Q: The target is a DUF5655 domain-containing protein: MSHLRAICATDAVCPEFNPDWIEQKIIRAYVQLAAGPDYLETTRTVTVARLGSFEINLTEDIEAAMAGLPRFWLKLRSRTNDAEIDSIGWHEFDEDELAAAVAFVWEVAHRLQTLH

The starting binder is a nanobody: QVQLQESGGGLVQAGGSLRLSCTTSGFTLSKYLMSWFRQAPGEEREFVGEISSNTGAARYADSVKGRFTISRDNAKNTFYLQMNSLKTEDTAVYYCARAKNPHIWRISESFYDPWGQGTQVTVSS

In silico complex, binder last:
């Protein structure tokens, strides 16, 4: 319980950390990404959550998609040394990919808690 | 029965090149995402790169980008890791692995099964 509260330290009010909360954060980030300017940028990033000194970002990479790589990525990054620690990618963002994204965030959050 | 077997490891001087092969059997290679990982002594397995055997699109870890290239030959059920400009820090056991889900690209080793037995690459200064 206390370990999951550290995951929510970036919010003013932190609801119980659970898969539904994670899903809402991911969907919000996706909507924010889709509603942003569609200009010349080939890579756009929205922060999904901050977990202490770590950050989970949703990235849309158009250049990668044109090359046959995943269009969407969730990336775990250390804010201290700016290192990518884990990532998951997919080309389509449907129900199966959303479920995988939720599982990724859940897994990452628990892995980071065991590092404390 | 699904099998992966690495070959081509050995000793090479820094700045040199080496090509690893992963021969596969028991599945249709062209339908899967395949990866290379490496493990130095005392460390966890580290993602090196991943290829869609269907399209040939590949991605790489930042530490090897521009130096390593993954390719495949679906007719031979084989995919390769071409390693150029080798450094002593590239010394490791190299593993090939098959992604559990062919539609999801992941760098965590828990998303791959099965694995090859590994081949040693040693880069001397």
């Amino acid at each position: 319980m206390s370990h999951l509260r550290a995951i929510c330290a970036t919010d003013a009010v932190c609801p119980e950390f659970n898969p539904d909360w994670i899903e809402q954060k991911i969907i919000r980030a996706y909507v924010q990404l889709a509603a942003g300017p569609d200009y010349l940028e080939t890579t756009r990033t929205v922060t999904v959550a901050r977990l202490g000194s770590f950050e989970i970002n949703l990235t849309e990479d158009i250049e990668a998609a044109m090359a046959g790589l995943p269009r969407f990525w969730l990336k775990l990054r250390s804010r201290t040394n700016d290192a990518e620690i884990d990532s998951i990618g997919w080309h389509e963002f449907d129900e199966d990919e959303l479920a995988a994204a939720v599982a990724f965030v859940w897994e990452v959050a628990h892995r980071l808690q065991t590092l404390h | 029965q699904v099998q992966l077997q690495e070959s081509g490891g050995g000793l090479v001087q820094a700045g040199g090149s080496l090509r690893l092969s992963c021969t596969t059997s028991g599945f249709t290679l062209s339908k899967y995402l395949m990866s290379w990982f490496r493990q130095a002594p005392g460390e966890e397995r580290e993602f090196v790169g991943e290829i869609s055997s269907n399209t040939g699109a590949a991605r790489y870890a930042d530490s090897v980008k521009g130096r390593f290239t993954i390719s495949r030959d679906n007719a031979k059920n084989t995919f390769y890791l071409q390693m150029n400009s080798l450094k002593t820090e590239d010394t490791a056991v190299y593993y090939c692995a098959r992604a559990k889900n062919p539609h999801i690209w992941r760098i965590s080793e828990s998303f791959y099964d099965p694995w090859g037995q590994g081949t040693q690459v040693t880069v001397s200064s």

Where do they meet?

A: All structures and binding changes here are computed predictions, not measurements. Numbering is sequential along each chain, not by an antibody scheme. The site centres on the target's Glu84–Gly89 strand segment, with Trp73, a loop and helices nearby. The binder's CDR3 contributes Ile104, Trp105, Arg106 and Ile107, and its CDR2 adds Ala57 and Arg59.

Q: Taking that binder as the baseline, does p.Trp105Tyr bind more tightly?

A: No, it is predicted to bind far less tightly. Binder Trp105 rests against target Leu69, Pro70, Trp73 and Gly89, sharing a backbone hydrogen bond with Gly89. With tyrosine, no reliable pose emerges, suggesting that the larger indole ring fits this surface better.

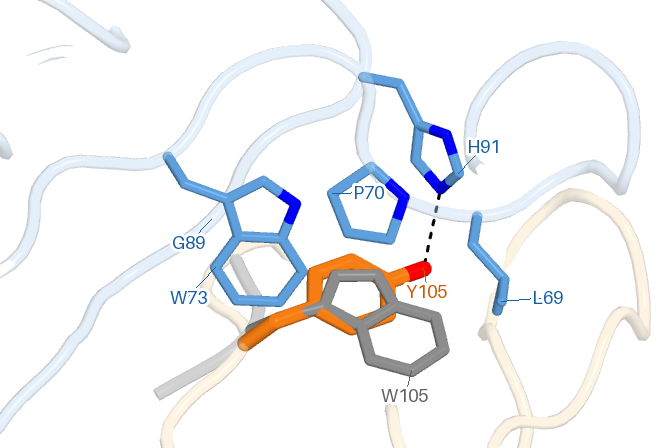
The p.Trp105Tyr edit, old side chain gray and new orange, with target Leu69, Pro70, Trp73 and Gly89 in blue. The close-ups each come from a single predicted structure, whose polar contacts are dashed; the discussion ignores those that don't recur across predictions.

Q: Does p.Ala99Ser/p.His103Lys improve affinity?

A: Yes, predicted affinity is better, and this becomes the baseline. Binder His103 only grazes target Gly89 and Trp90, whereas Lys103 forms salt bridges with Asp96 and Glu97 on a target helix. Binder position 99 makes no steady contact either way. Charge pairing is a plausible explanation, though neither edit is tested alone.

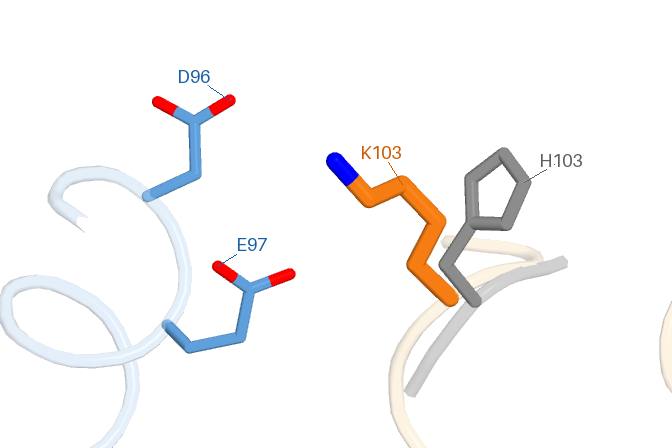
The p.His103Lys edit with target Asp96 and Glu97.

Q: Is p.Ile104Arg/p.Trp105Met stronger, weaker or unchanged?

A: Much weaker in the prediction, with no dependable pose. Binder Ile104 lies against nonpolar target Ile88 and Ala100. A charge may be unwelcome there, but the Trp105 ring disappears too, so the effects cannot be separated.

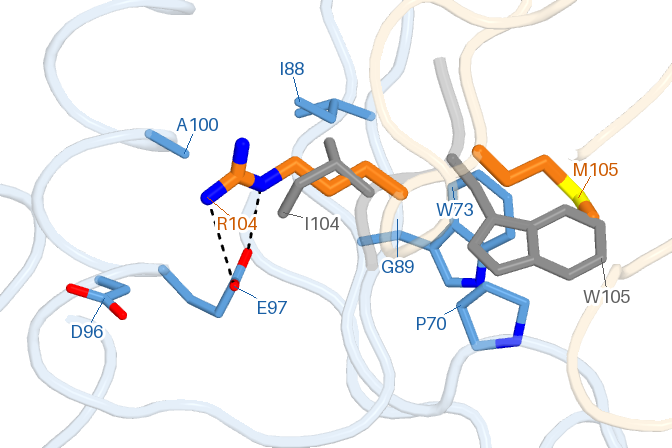
The p.Ile104Arg/p.Trp105Met edits with target Pro70, Trp73, Ile88 and Ala100.

Q: Does p.Lys103Leu/p.Ile107His bind more tightly than the baseline?

A: No, less tightly, as modelled. Binder position 107 trades contact with target Asp86 for packing against Trp73 and Ser87 and hydrogen bonds to Ser87. Binder Ser108 gains a hydrogen bond to target Asp86. However, Leu103 cannot keep lysine's salt bridges, a loss that may outweigh those gains.

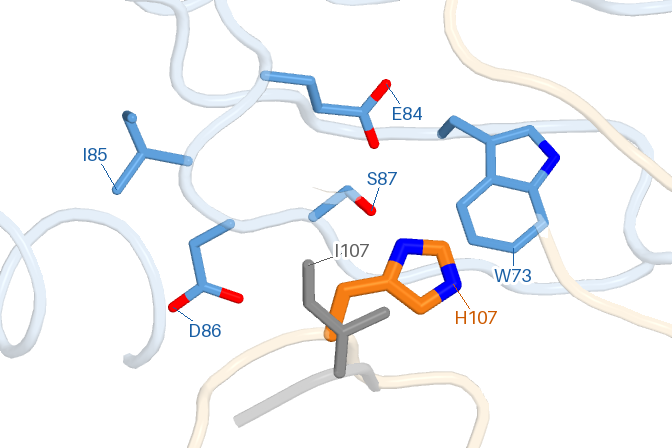
The p.Ile107His edit with target Trp73, Asp86 and Ser87.

Q: Does p.Ala57Met/p.Trp105Tyr/p.Arg106Pro give better affinity?

A: No, predicted affinity is poorer, and the binder cannot be placed confidently. The edits affect Ala57's contact with target Gly68 and Leu69, Trp105's packing, and Arg106's salt bridges to target Asp86 and Glu107. Tyr105 is a suspect, given its effect alone.

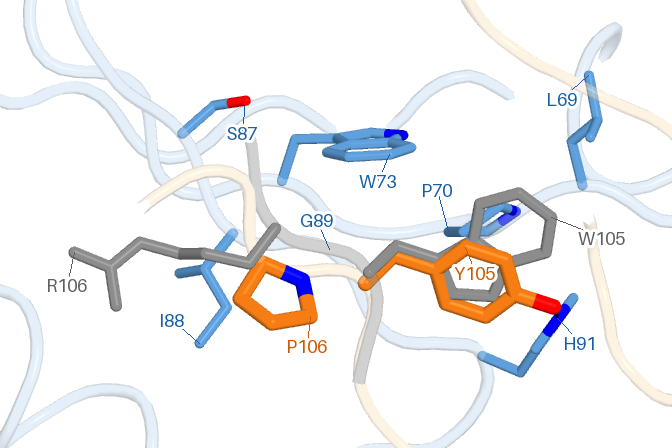
The p.Trp105Tyr/p.Arg106Pro edits with target Pro70, Trp73, Ile88 and Gly89.

Q: Where does p.Ser53Ala/p.Gly56Asp/p.Arg106Gly fall: stronger, weaker or no change?

A: Essentially no change in predicted binding, so the baseline stays. Binder positions 53 and 56 make no lasting contact. Gly106 gives up arginine's salt bridges and its packing against target Ile88 and Phe104, but also removes a positive charge near target Arg111. Binder Phe111 now meets target Ile88, so gains and losses may cancel.

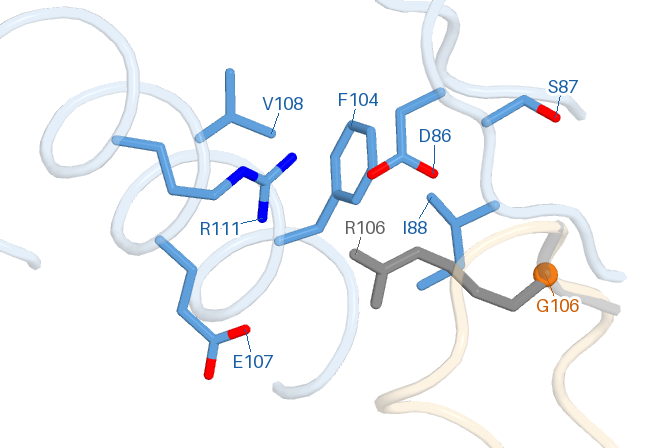
The p.Arg106Gly edit with target Asp86, Ile88, Glu107 and Arg111.

Q: Does p.Arg106Thr bind more tightly?

A: No, about as tightly by prediction, and it is not kept. Thr106 hydrogen-bonds to the backbone of target Ser87, and binder Phe111 again reaches target Ile88. Arginine's salt bridges appear replaceable.

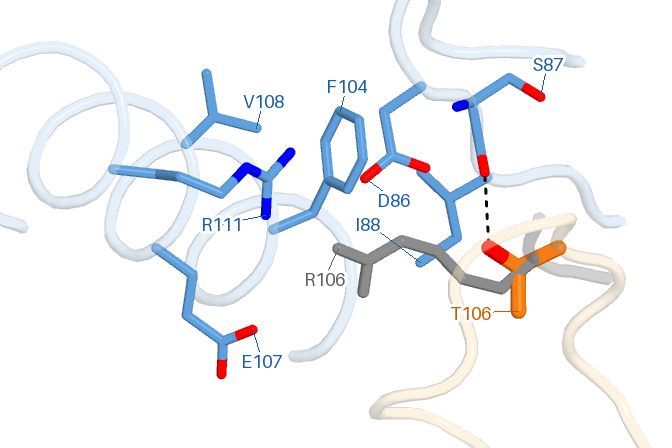
The p.Arg106Thr edit with target Asp86, Ser87, Ile88 and Glu107.

Q: Is affinity better with p.Leu29Val/p.Ser53Ala/p.Ala58Pro?

A: No, computed affinity is far poorer, without a trustworthy pose. In the baseline, binder Leu29 and Ser53 make no steady contact, and Ala58 just brushes target Leu69. The contacts don't explain this result, though proline might distort CDR2.

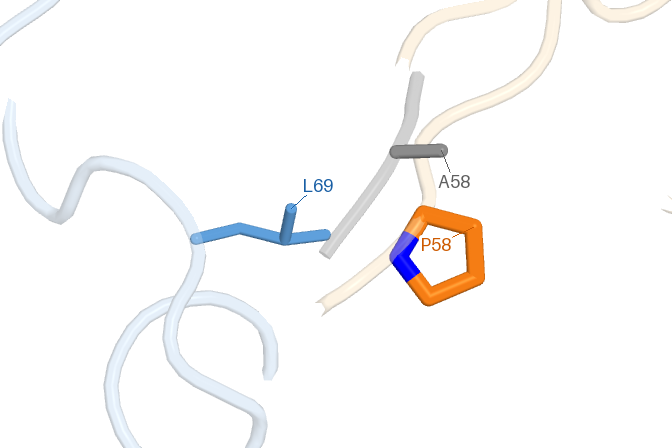
The p.Ala58Pro edit with target Leu69.

Q: Does p.Ser53Pro/p.Ile104Leu/p.Arg106Pro make a stronger, weaker or equal binder?

A: A stronger one, as predicted, and all three edits join the baseline. Pro53 has no steady contact, Leu104 keeps the packing against target Ile88 and Ala100, and Pro106 sits against Ile88 without arginine's salt bridges. Binder Phe111 gains contact with target Ile88 and Phe104. Nonpolar packing may suit this patch, but no single edit can take the credit.

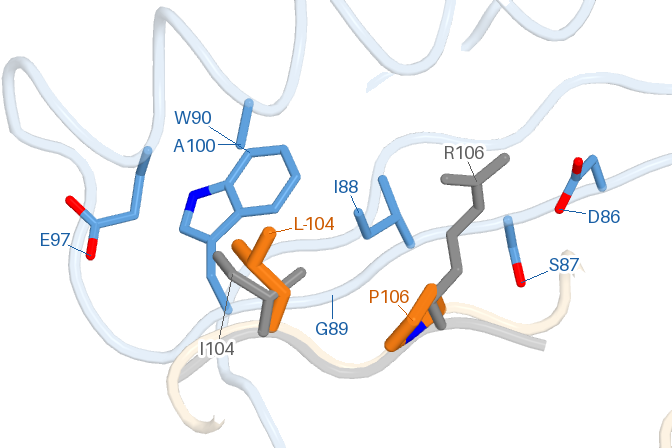
The p.Ile104Leu/p.Arg106Pro edits with target Ser87, Ile88 and Ala100.

Q: Does p.Thr55Arg tighten binding?

A: No, predicted binding is looser. Binder Thr55 skims target Gly68, and arginine adds only a glancing contact with His91. Binder Lys103 even gains a salt bridge to target Asp94, so the contacts leave the decline unexplained.

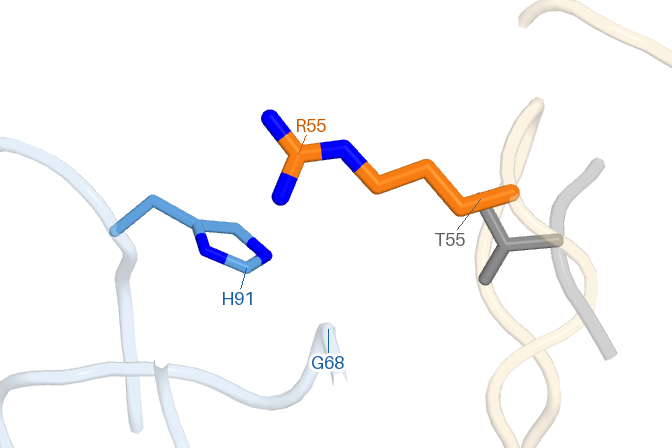
The p.Thr55Arg edit with target Gly68 and His91.

Q: Does p.Ala57Tyr/p.Ile107Tyr improve on the baseline's affinity?

A: No, expected affinity is far poorer, and the pose is uncertain. Binder Ala57 sits against target Gly68 and Leu69, while Ile107 lies along target Asp86 and Ser87, pairing backbones with Ser87. A bulky ring could crowd either spot.

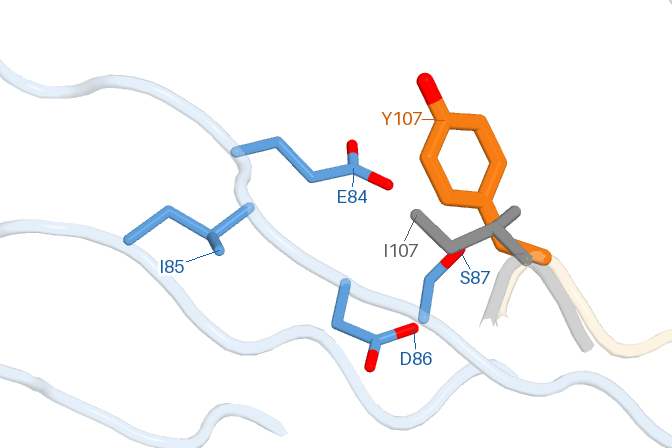
The p.Ile107Tyr edit with target Glu84 through Ser87.

Q: How does p.Leu104His/p.Trp105Leu sort: stronger, weaker or no change?

A: Far weaker, as computed, with no convincing placement. Histidine brings polarity to the contact with target Ile88 and Ala100, and leucine lacks the broad ring that meets target Pro70 and Trp73. Either could contribute.

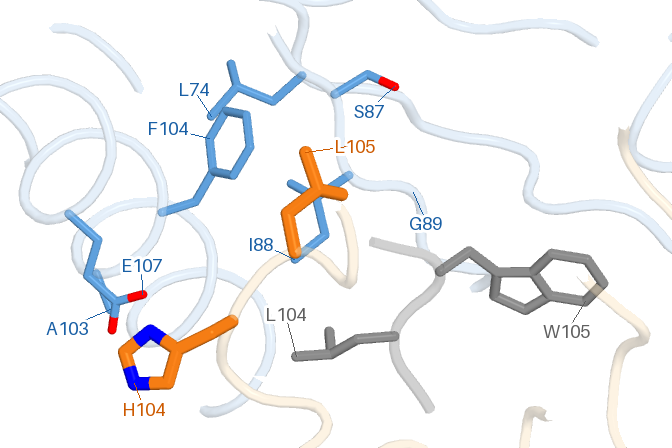
The p.Leu104His/p.Trp105Leu candidate laid onto the baseline's pose, with target Ile88, Gly89 and Phe104.

Q: Does p.Leu104Val bind more tightly?

A: Yes, it is predicted to, and it becomes the baseline. Val104 keeps target Ile88 and Ala100 and adds Glu97, while binder Lys103 now packs against Glu97 instead of forming a salt bridge with it. The shorter, beta-branched side chain may fit more neatly between strand and helix.

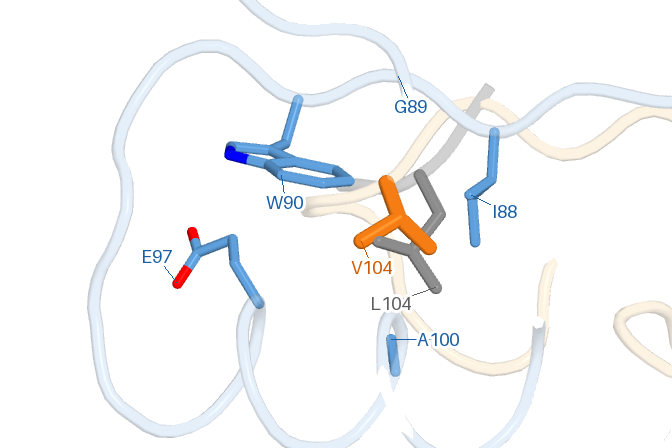
The p.Leu104Val edit with target Ile88, Glu97 and Ala100.

Q: Does p.Ile107Leu/p.Ser108Tyr give better affinity?

A: No, modelled affinity is much poorer. Leu107 retains the contact with target Asp86 and the backbone bond to Ser87. Binder Ser108 lightly touches target Asp86, Glu107 and Arg111, whereas Tyr108 leans on Arg111. These contacts offer no clear reason for so large a drop.

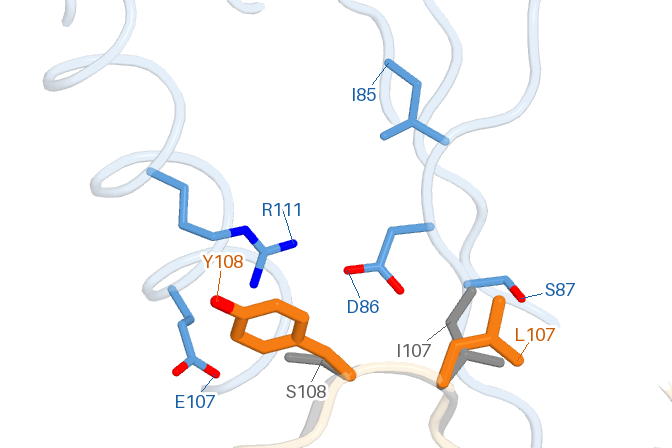
The p.Ile107Leu/p.Ser108Tyr edits with target Asp86, Ser87, Glu107 and Arg111.

Q: Is p.Arg59Phe/p.Trp105Leu/p.Ser108Lys stronger, weaker or the same?

A: Far weaker by prediction, with no settled pose. Phenylalanine cannot reproduce binder Arg59's salt bridge to target Glu84 or its hydrogen bond to Ser87. The Trp105 ring is also gone, and Lys108 could put a like charge near target Arg111. Their shares are unknown.

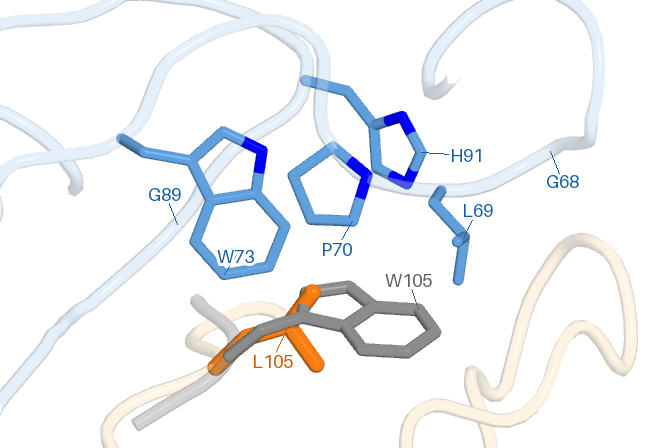
The p.Trp105Leu edit, with the candidate laid onto the baseline's pose, beside target Leu69, Pro70 and Trp73.

Q: Does p.Asn101Leu/p.Trp105Ser/p.Ile107Val hold the target more tightly?

A: No, far less tightly in the model, which finds no reliable arrangement. Binder Asn101 only skirts target Asp96 and Ala100, and Val107 trims the side chain beside target Asp86. Replacing Trp105 with small, polar serine seems the likeliest cause, though it is not isolated.

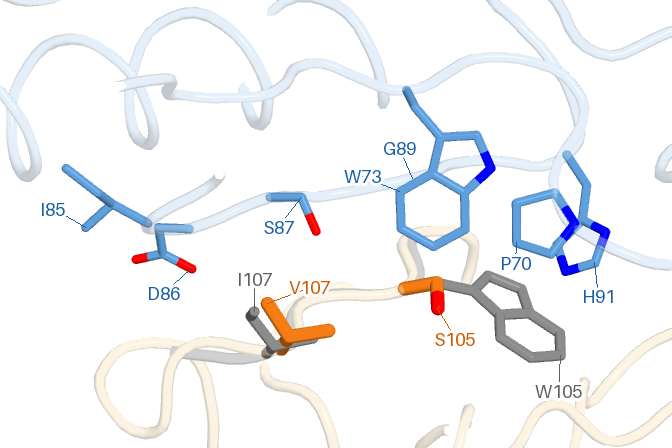
The p.Trp105Ser/p.Ile107Val edits with target Pro70, Trp73, Asp86 and Ser87.

Q: Does p.Trp105Phe improve affinity?

A: No, predicted affinity is poorer. Phe105 keeps target Pro70, Trp73 and Gly89, including the backbone bond, and adds His91, but loses Leu69. Binder Thr55 gains packing and a hydrogen bond with target Gly68. The smaller ring apparently supports the pose without fully replacing the indole.

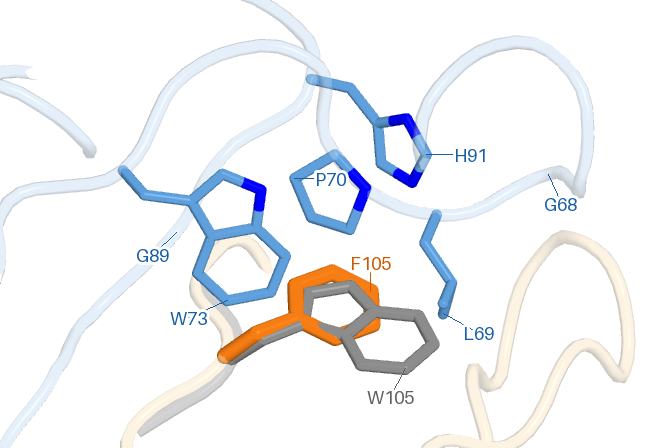
The p.Trp105Phe edit with target Leu69, Pro70, Trp73, Gly89 and His91.

Q: Which describes p.Val104Leu/p.Ser108Val: stronger, weaker or no change?

A: Much weaker, as modelled, with no credible pose. Restoring Leu104 undoes a favorable edit beside target Ile88 and Ala100. Yet the earlier Leu104 baseline holds its pose and differs only in having Ser108. That implicates Val108, perhaps too bulky or nonpolar beside target Asp86, Glu107 and Arg111.

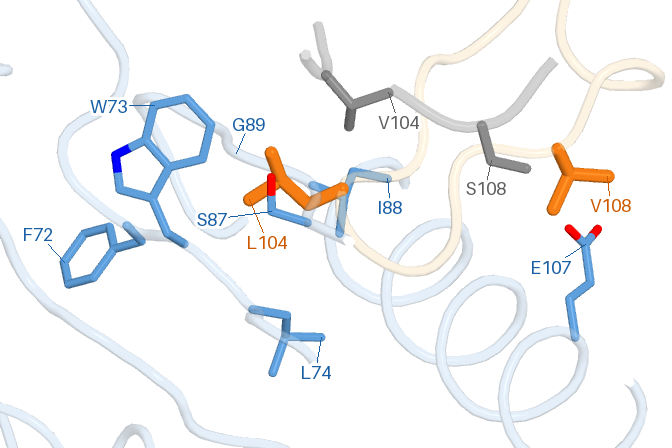
The p.Val104Leu/p.Ser108Val candidate laid onto the baseline's pose, with target Trp73, Ile88 and Glu107.

Q: Which candidate is best overall?

A: The one carrying p.Ser53Pro/p.Ala99Ser/p.His103Lys/p.Ile104Val/p.Arg106Pro: QVQLQESGGGLVQAGGSLRLSCTTSGFTLSKYLMSWFRQAPGEEREFVGEISPNTGAARYADSVKGRFTISRDNAKNTFYLQMNSLKTEDTAVYYCARSKNPKVWPISESFYDPWGQGTQVTVSS

It is predicted to bind far better than the start, with moderate confidence in its interface.

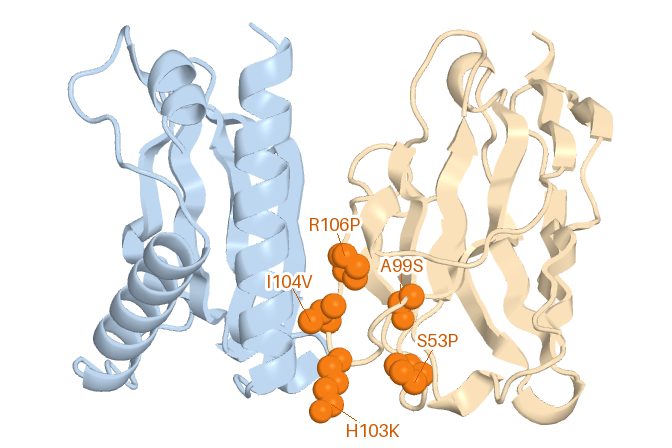
The whole final complex, target pale blue and binder pale orange, with side chains that differ from the start as orange spheres.

Q: What does this target want from a binder?

A: The predictions favor a CDR3 lying along the target strand, with backbone hydrogen bonds from binder Trp105 to target Gly89 and binder Ile107 to target Ser87. Tryptophan is preferred at 105, even over phenylalanine or tyrosine. Around target Ile88, they favor nonpolar binder residues: compact Val104, alongside Pro106 and Phe111, although position 106 tolerates several side chains.

Polar contacts flank this core, pairing binder Lys103 with target Asp96, binder Arg59 with target Glu84, and binder Ser110 with target Glu107.

Above all, the predictions argue against replacing Trp105. Less firmly, because the evidence comes from combined edits, they discourage bulk at binder positions 57 and 108, proline at 58, polar residues at 104, replacing Ile107, and losing the positive charge at 59 or 103.